# Changing a nanobody against a ChrR-like cupin

The nanobody covered a surface of the target, a ChrR-like cupin domain-containing protein, made mostly of loops, with a short helix and parts of strands alongside. Every structure and binding outcome here was computed rather than measured.

Target sequence: MSGRDKPELEFHRPSGAWQAPEGAAPGVREQTLAADGSGAHRTALVRWEPGTDTSGSGVVRHDFWEEVYLIEGDMRDLTLGRTFSQGEYACRPPGMPHGPWISDHGVTMLVITYPAADGG

Starting nanobody, the first working design: QVQLVESGGGMVQPGGSLRLSCAASGFTFSSSFMSWVRRAPGKGPEWVSSIDDDRGLKLYADSVKGRFTISRDNAKNTLYLQMNSLKPEDTALYYCAKTNSSSPYGAVDWGQGTQVTVSS

The two are predicted to dock like this:
Amino acid sequence: MSGRDKPELEFHRPSGAWQAPEGAAPGVREQTLAADGSGAHRTALVRWEPGTDTSGSGVVRHDFWEEVYLIEGDMRDLTLGRTFSQGEYACRPPGMPHGPWISDHGVTMLVITYPAADGG
Amino acid sequence: QVQLVESGGGMVQPGGSLRLSCAASGFTFSSSFMSWVRRAPGKGPEWVSSIDDDRGLKLYADSVKGRFTISRDNAKNTLYLQMNSLKPEDTALYYCAKTNSSSPYGAVDWGQGTQVTVSS
Repeated sequence: MSGRDKPELEFHRPSGAWQAPEGAAPGVREQTLAADGSGAHRTALVRWEPGTDTSGSGVVRHDFWEEVYLIEGDMRDLTLGRTFSQGEYACRPPGMPHGPWISDHGVTMLVITYPAADGG
Repeated sequence: QVQLVESGGGMVQPGGSLRLSCAASGFTFSSSFMSWVRRAPGKGPEWVSSIDDDRGLKLYADSVKGRFTISRDNAKNTLYLQMNSLKPEDTALYYCAKTNSSSPYGAVDWGQGTQVTVSS
């Protein structure tokens, strides 16, 4: 109903099913926590099963903002040669290259995406 | 529709060279981040190299650094991979990949691949 804003939601236990997003590497699951009517402003839980490898996507660059907080587990960035783990945070403006990734043990993250600012 | 057609593969001895090409159509090639990804028999995809739209950023997997060079010709809508000092472990089907900039999960369009075989 409210197409312009995320819904008003008090503390609750998320009840949605984990779904495999179209186009994602095998082992990627997601659950939307809140989104506006278009889905452009979206907060989701994302879980990668152990062994998830996004090499097939190469280095990714997308045209929206993405913020990521690692809730549990770890993931290794193949371009940086570094592993990032629980408690770490990334803020990616539109156009920032990142990945590809391998998560040998799995990882769960909070992901927030929203459109680029006006004029963009 | 996005179309990607790889060519230039073949059989070569260790230490040899090959140059792969990828003819692109159906999208604005000059504004797209492009990748090479390879798949050895029975193995998952392995990221090889990526290049941004203005050729200012070129990224390589550690296994190919110093041996492979990615390039593009935006006037010809063509992506290239120059492969020197080839090793048997470079044997794989090589794919040109275009990442969907609207996908948070790195959905890609693929070509059919071109086979590279490095053996004595």

Numbering runs sequentially along each chain, not by an antibody scheme. All changed residues belong to the binder.

## S101K, S103D

In CDR3, Ser101 shared a backbone hydrogen bond with target Asp63, and Ser103 grazed target His62 and Phe64. Predicted binding was reduced. Lys101 kept the bond, but binder Thr99 lost its own to target Ser57. Asp103 lay near target Glu22, which may have repelled it.

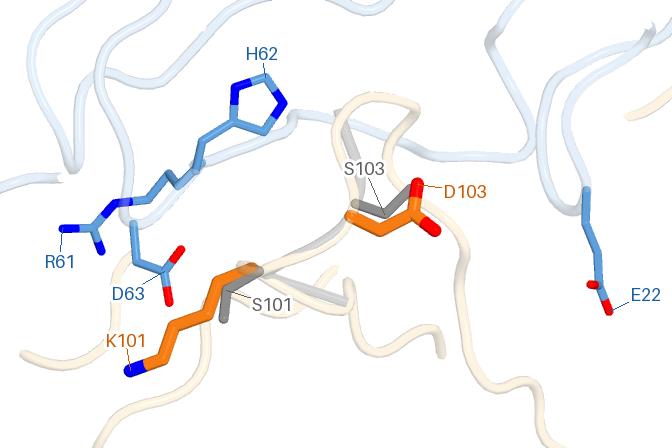
S101K and S103D (old side chains gray, new orange) beside target Glu22, Arg61, His62 and Asp63 (blue). These views use one predicted model apiece and draw its polar contacts as dashes; the text counts only contacts that most of the models share.

## S31G, F33V, L59N, Y105K

In CDR1, Ser31 grazed target Arg61, and Phe33 rested on target Val59, Arg61 and Pro97. CDR2's Leu59 touched target Val59 and Thr79. CDR3's Tyr105 lay against target Pro21, Ala24, Val28 and Val46, hydrogen bonding to Glu30. Computed binding went down sharply. The mutant could not be placed reliably, perhaps because so much nonpolar packing was removed.

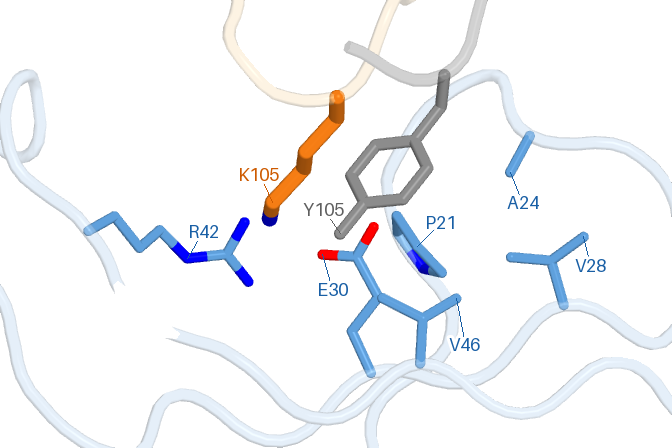
Y105K among target Pro21, Ala24, Val28, Glu30 and Val46.

## T99N, V108P

In CDR3, Thr99 hydrogen bonded to the backbone of target Ser57 and touched Val60, while Val108 leaned on the same serine. Predicted binding improved, and this became the working design. Pro108 kept that contact, though Asn99 only skimmed the target. A backbone bond to Ser57 passed from binder Gly106 to Tyr105. Proline may have stiffened the loop favorably, but neither change was tested alone.

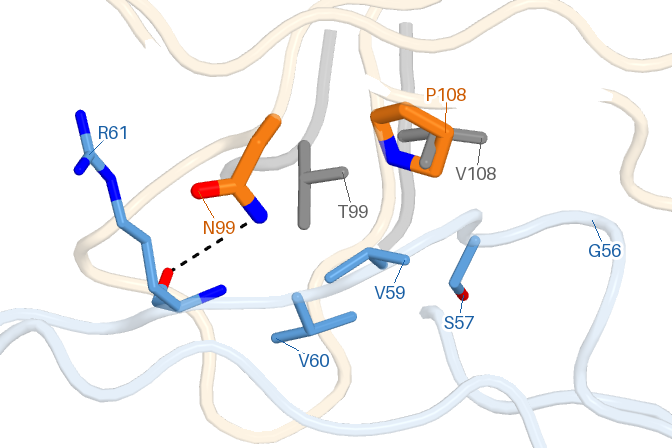
T99N and V108P near target Ser57, Val59, Val60 and Arg61.

## D52E, S101R, Y105L, G106E

CDR2's Asp52 formed a salt bridge with target Arg61, and Ser101 met target His62 and Asp63. Tyr105 occupied its nonpolar patch, and Gly106 brushed target Ser57 and Val60. The mutant was predicted to bind far worse, with no dependable placement. Leucine's inability to hydrogen bond to target Glu30 was one possible cause.

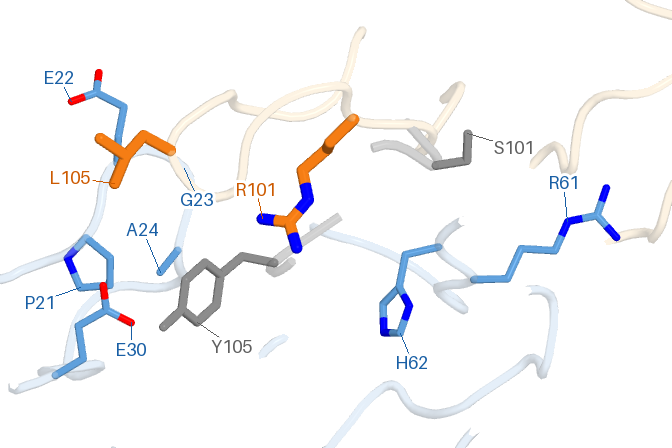
Y105L and S101R, overlaid on the earlier pose, near target Pro21, Glu30, Arg61 and His62.

## L59I, S103N, Y105W, A107R

Leu59 touched target Val59 and Thr79, Ser103 grazed target His62 and Phe64, Tyr105 bonded to target Glu30, and Ala107 rested on target Gly23. Computed binding fell steeply, leaving the arrangement uncertain. Tryptophan is aromatic too, but its bulk and missing hydroxyl may have fitted poorly.

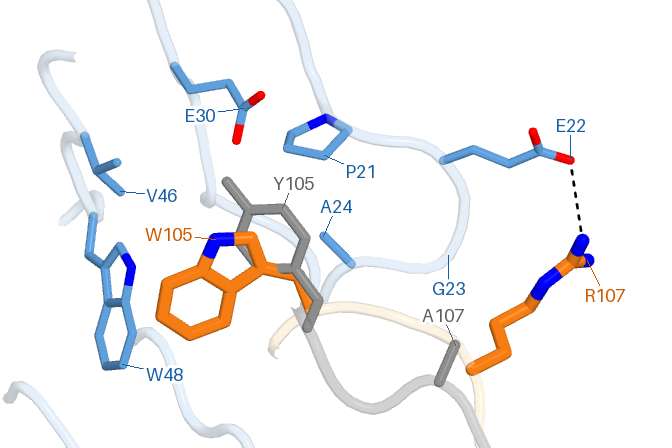
Y105W and A107R near target Pro21, Glu22, Gly23 and Glu30.

## S35Y, S50F, N100Q, S101E

CDR1's Ser35 skimmed target Gly58 and Val59, and CDR2's Ser50 lay against that valine. Asn100 grazed target Arg61, and Ser101 bonded to target Asp63. Predicted binding was greatly reduced. Tyr35 bonded to the target backbone at Gly56 and Ser57, and Glu101 paired with target Arg61. However, binder Asp53 lost that arginine, and binder Phe33 and Leu59 left target Val59. The new contacts apparently displaced more useful ones.

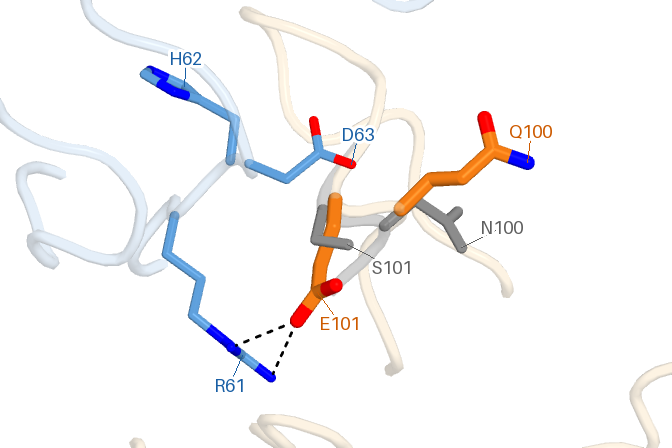
S101E and N100Q beside target Arg61, His62 and Asp63.

## F33L, R55G, S101T, A107K

Phe33 covered target Val59, Arg61 and Pro97, while CDR2's Arg55 had no lasting contact. Ser101 met target His62 and Asp63, and Ala107 touched target Gly23. Computed binding went up, and all four changes entered the working design. Lys107 formed a salt bridge with target Glu22, and Thr101 added packing against Asp63 while keeping the backbone bond. Leu33 gave up Pro97, and Gly55 stayed clear. The charge pair and threonine's extra methyl plausibly helped, though their effects were not separated.

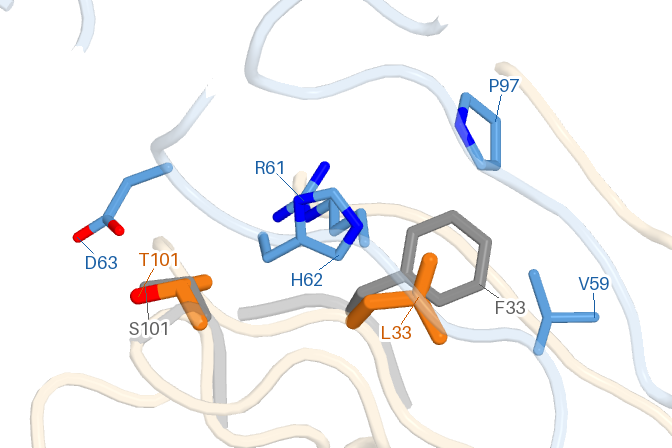
S101T and F33L with target Val59, Arg61, His62, Asp63 and Pro97.

## Y105I, K107S

Tyr105 bonded to target Glu30, and Lys107 paired with target Glu22. Predicted binding dropped heavily, and no trustworthy complex emerged. Isoleucine lacks a hydroxyl and serine a charge, so both glutamates probably lost their partners.

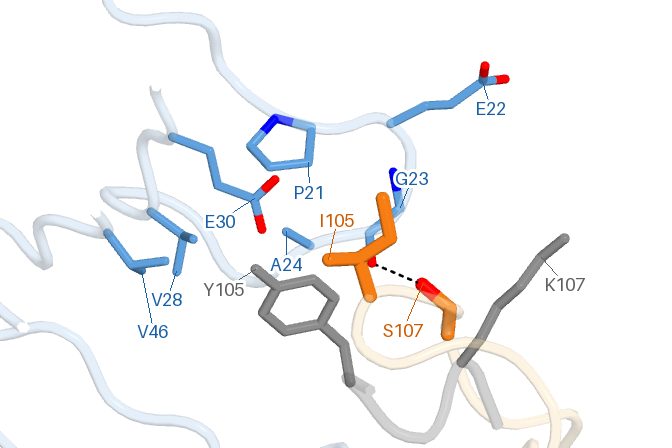
Y105I and K107S near target Pro21, Glu22, Val28 and Glu30.

## S31N, G56S

Ser31 bonded through its backbone to target Arg61, and CDR2's Gly56 had no regular partner. Predicted binding was essentially unchanged, and the working design stayed. Neither new residue held a contact, suggesting that the bond was dispensable.

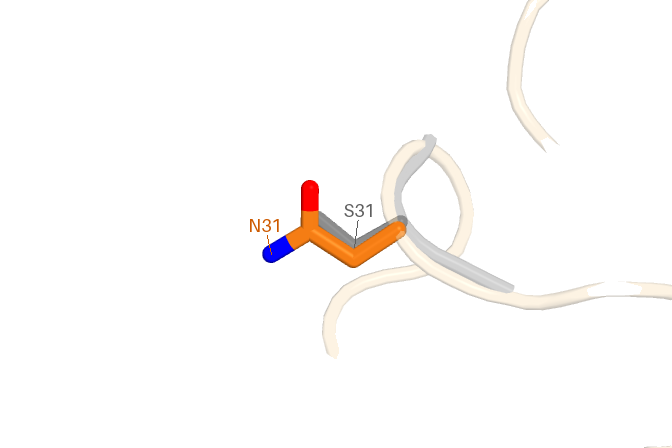
S31N, with no target residue near enough to draw.

## S50D, N99Y, S102G, P104D

Ser50 bonded to the backbone of target Val59, and Pro104 rested on target Phe64. Asn99 and Ser102 only brushed the same target loop. Computed binding went far down, with no reliable pose. A charge beside valine or a floppier CDR3 could have been responsible.

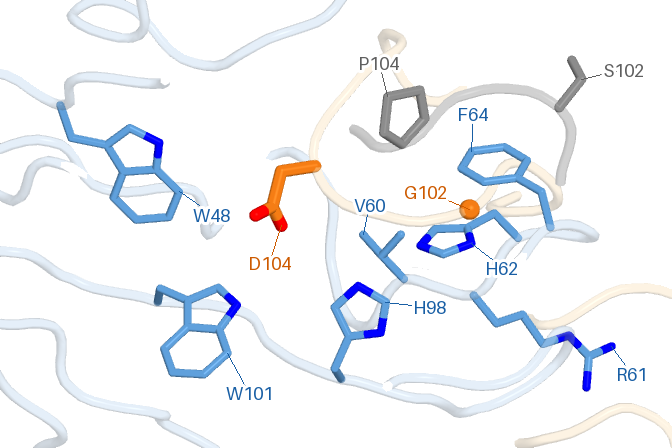
P104D and S102G, overlaid on the earlier pose, near target Val60, His62 and Phe64.

## S32Q, L33F, L57I, Y105V

Ser32 grazed target Arg61, Leu33 touched target Val59 and Arg61, CDR2's Leu57 met target Pro97, and Tyr105 filled its patch. This mutant was predicted to bind much worse, and its position was unresolved. Earlier designs had accommodated Phe33, so suspicion fell more on the short Val105.

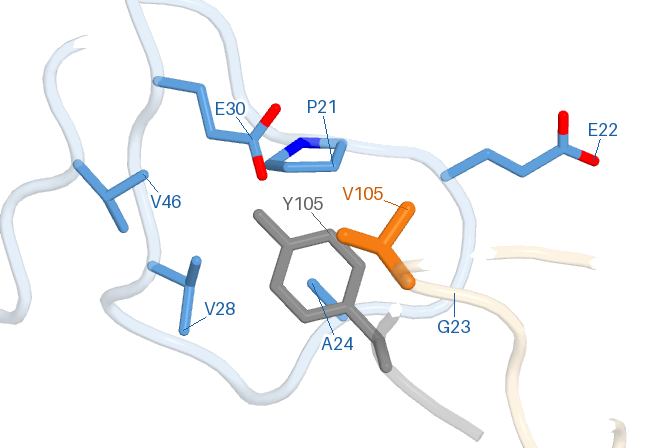
Y105V facing target Pro21, Ala24, Val28 and Glu30.

## S32F, L33R, Y105V, G106I

Ser32 and Leu33 sat by target Arg61, Tyr105 reached target Glu30, and Gly106 skimmed target Val60. A large loss of predicted binding followed, without a credible pose. Besides removing the tyrosine, the changes may have set arginine against arginine.

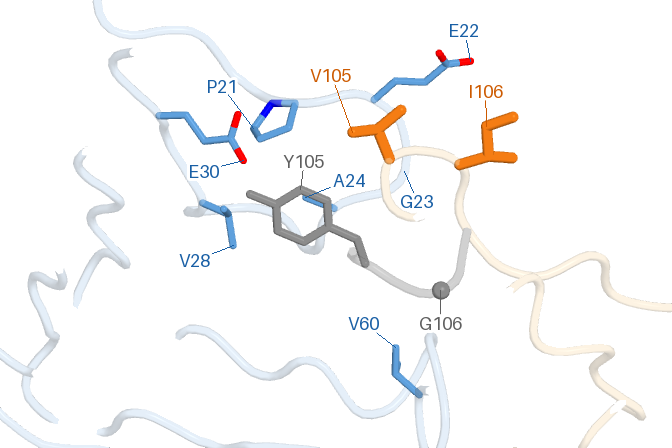
Y105V and G106I, overlaid on the earlier pose, near target Pro21, Glu30 and Val60.

## N99E, S103D, P104H, Y105W

Asn99 and Ser103 lightly touched the target around Val60, Pro104 met target Phe64, and Tyr105 bonded to target Glu30. Computed binding fell sharply, and the complex was poorly defined. Larger neighboring rings at 104 and 105 may have crowded the site.

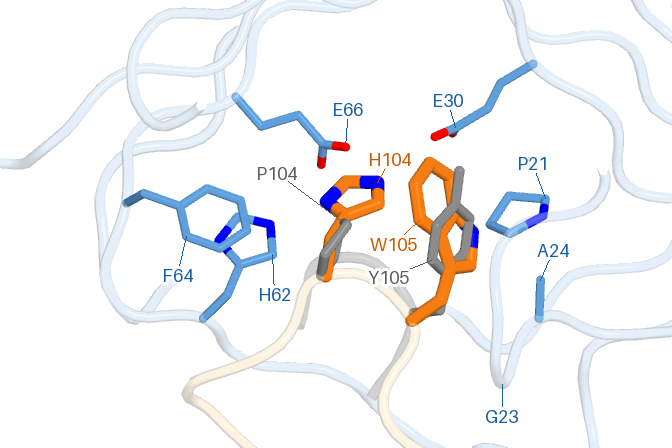
Y105W and P104H near target Pro21, Glu30, His62 and Phe64.

## S32Y, S35Y

Ser32 grazed target Arg61, and Ser35 grazed target Gly58 and Val59. Predicted binding stayed about level, so neither change was kept. Tyr35 bonded to the target backbone at Gly56 and Ser57, and binder Asn99 gained hydrogen bonds nearby. Contacts lost by binder Ser31, Ser50 and Leu57 may have offset these gains.

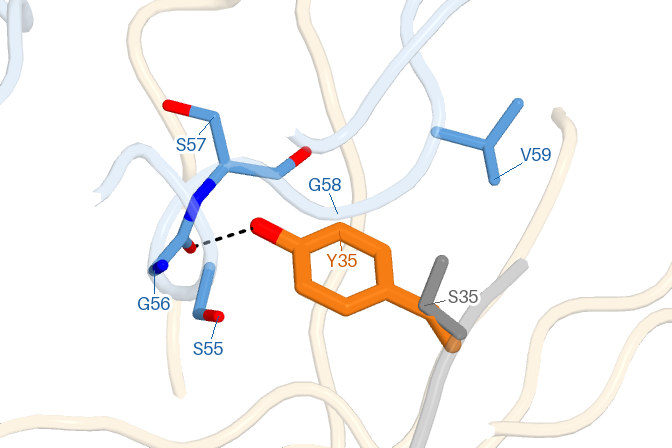
S35Y along target Ser55 to Val59.

## L33D, S35M, D53Y, T101A

Leu33 touched target Val59 and Arg61, Ser35 skimmed target Gly58, Asp53 paired with target Arg61, and Thr101 bonded to target Asp63. Predicted binding was much reduced. Asp33 took over the salt bridge and Met35 met target Ser57 and Gly58, but Tyr53 disengaged and Ala101 lost the backbone bond. Relocating the charge seemingly could not cover those losses.

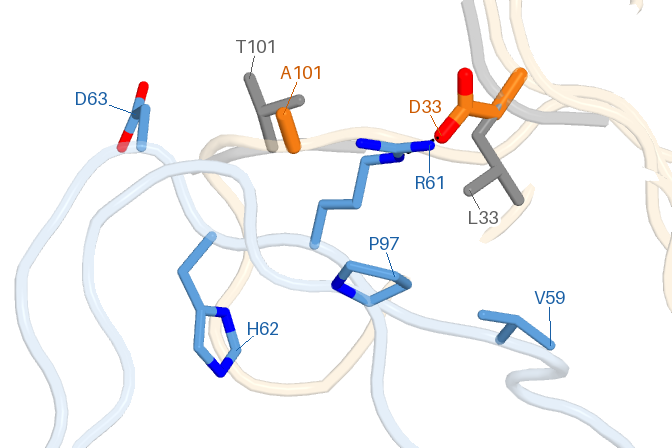
T101A and L33D with target Val59, Arg61, His62 and Asp63.

## S32R, L59V

Ser32 brushed target Arg61, and Leu59 spanned target Val59 and Thr79. Computed binding hardly moved, and the working design was retained. Arg32 found no partner, and the shorter valine reached only Thr79. Binder Thr101 also lost packing, but new bonds from binder Asn99 to the target backbone perhaps compensated.

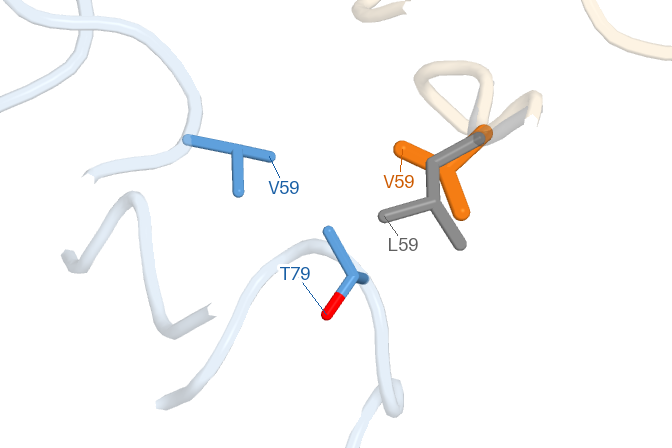
L59V beside target Val59 and Thr79.

## L33Y, Y105T

Leu33 lay against target Val59 and Arg61, and Tyr105 against target Pro21, Ala24 and Val28. The pair was predicted to bind far worse and gave no convincing pose. Threonine was probably too short to fill the patch or reach target Glu30.

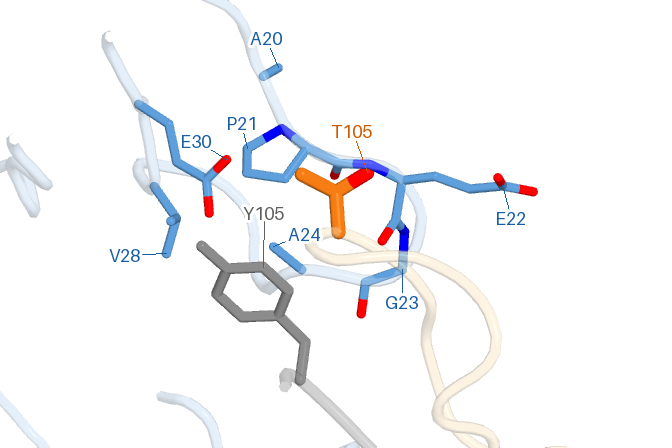
Y105T, overlaid on the earlier pose, facing target Pro21, Ala24, Val28 and Glu30.

## S35R, S50M, D53E, T101N

Ser35 and Ser50 sat by target Val59, Asp53 paired with target Arg61, and Thr101 met target His62 and Asp63. Computed binding went down steeply. No placement was reliable, but long side chains replacing both serines may have obstructed the target loop.

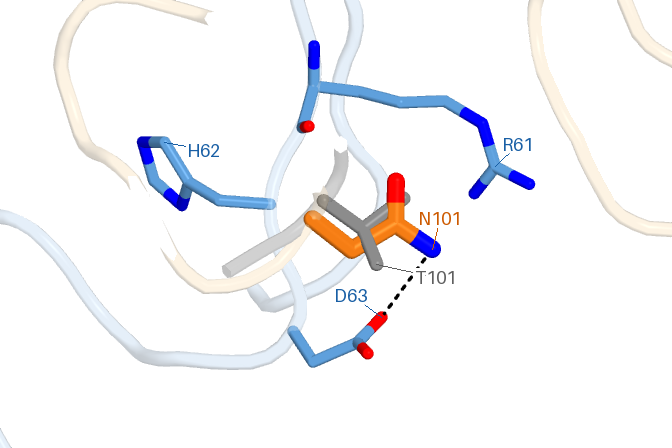
T101N beside target Arg61, His62 and Asp63.

## N100H, T101G

Asn100 grazed target Arg61, and Thr101 pressed against target His62 and Asp63. Predicted binding was severely reduced. His100 remained peripheral, while Gly101 kept the backbone bond to Asp63 but lost the packing. That loss, or glycine's flexibility, was a likely cause.

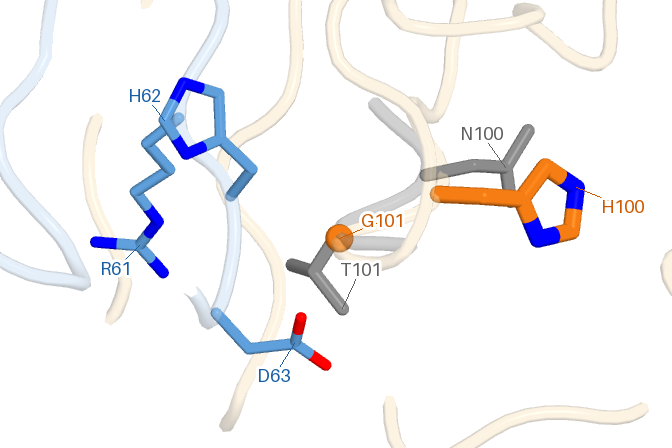
T101G and N100H beside target Arg61, His62 and Asp63.

## The resulting design and what the target favored

The best design carried F33L, R55G, T99N, S101T, A107K and V108P. It was predicted to bind far better than the start, with a confidently modelled interface.

Final sequence: QVQLVESGGGMVQPGGSLRLSCAASGFTFSSSLMSWVRRAPGKGPEWVSSIDDDGGLKLYADSVKGRFTISRDNAKNTLYLQMNSLKPEDTALYYCAKNNTSSPYGKPDWGQGTQVTVSS

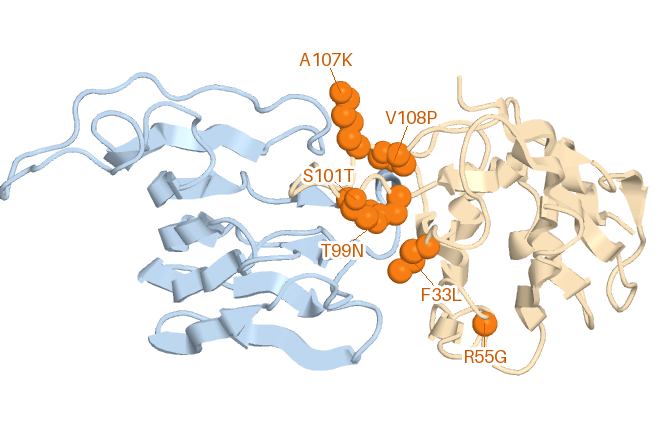
The final complex, with the target pale blue, the binder pale orange and the changed side chains as orange spheres.

The predictions favored tyrosine at binder position 105, its ring on target Pro21, Ala24 and Val28 and its hydroxyl toward Glu30. Every mutant replacing it fared far worse, although all carried other changes. Elsewhere in CDR3, they favored a compact Thr101 against target His62 and Asp63, Pro104 on target Phe64, a positive Lys107 by target Glu22 and Pro108 on target Ser57.

Outside CDR3, the preferred model paired an acidic Asp53 with target Arg61 and surrounded target Val59 with a small Ser50 and nonpolar Leu33, Leu59 and framework Trp47, which was never varied. Binder positions 31, 32 and 56 appeared tolerant. The predictions argued against combinations that removed Tyr105, enlarged Ser50, separated Asp53 from its arginine, or put a charged or very small residue at 101.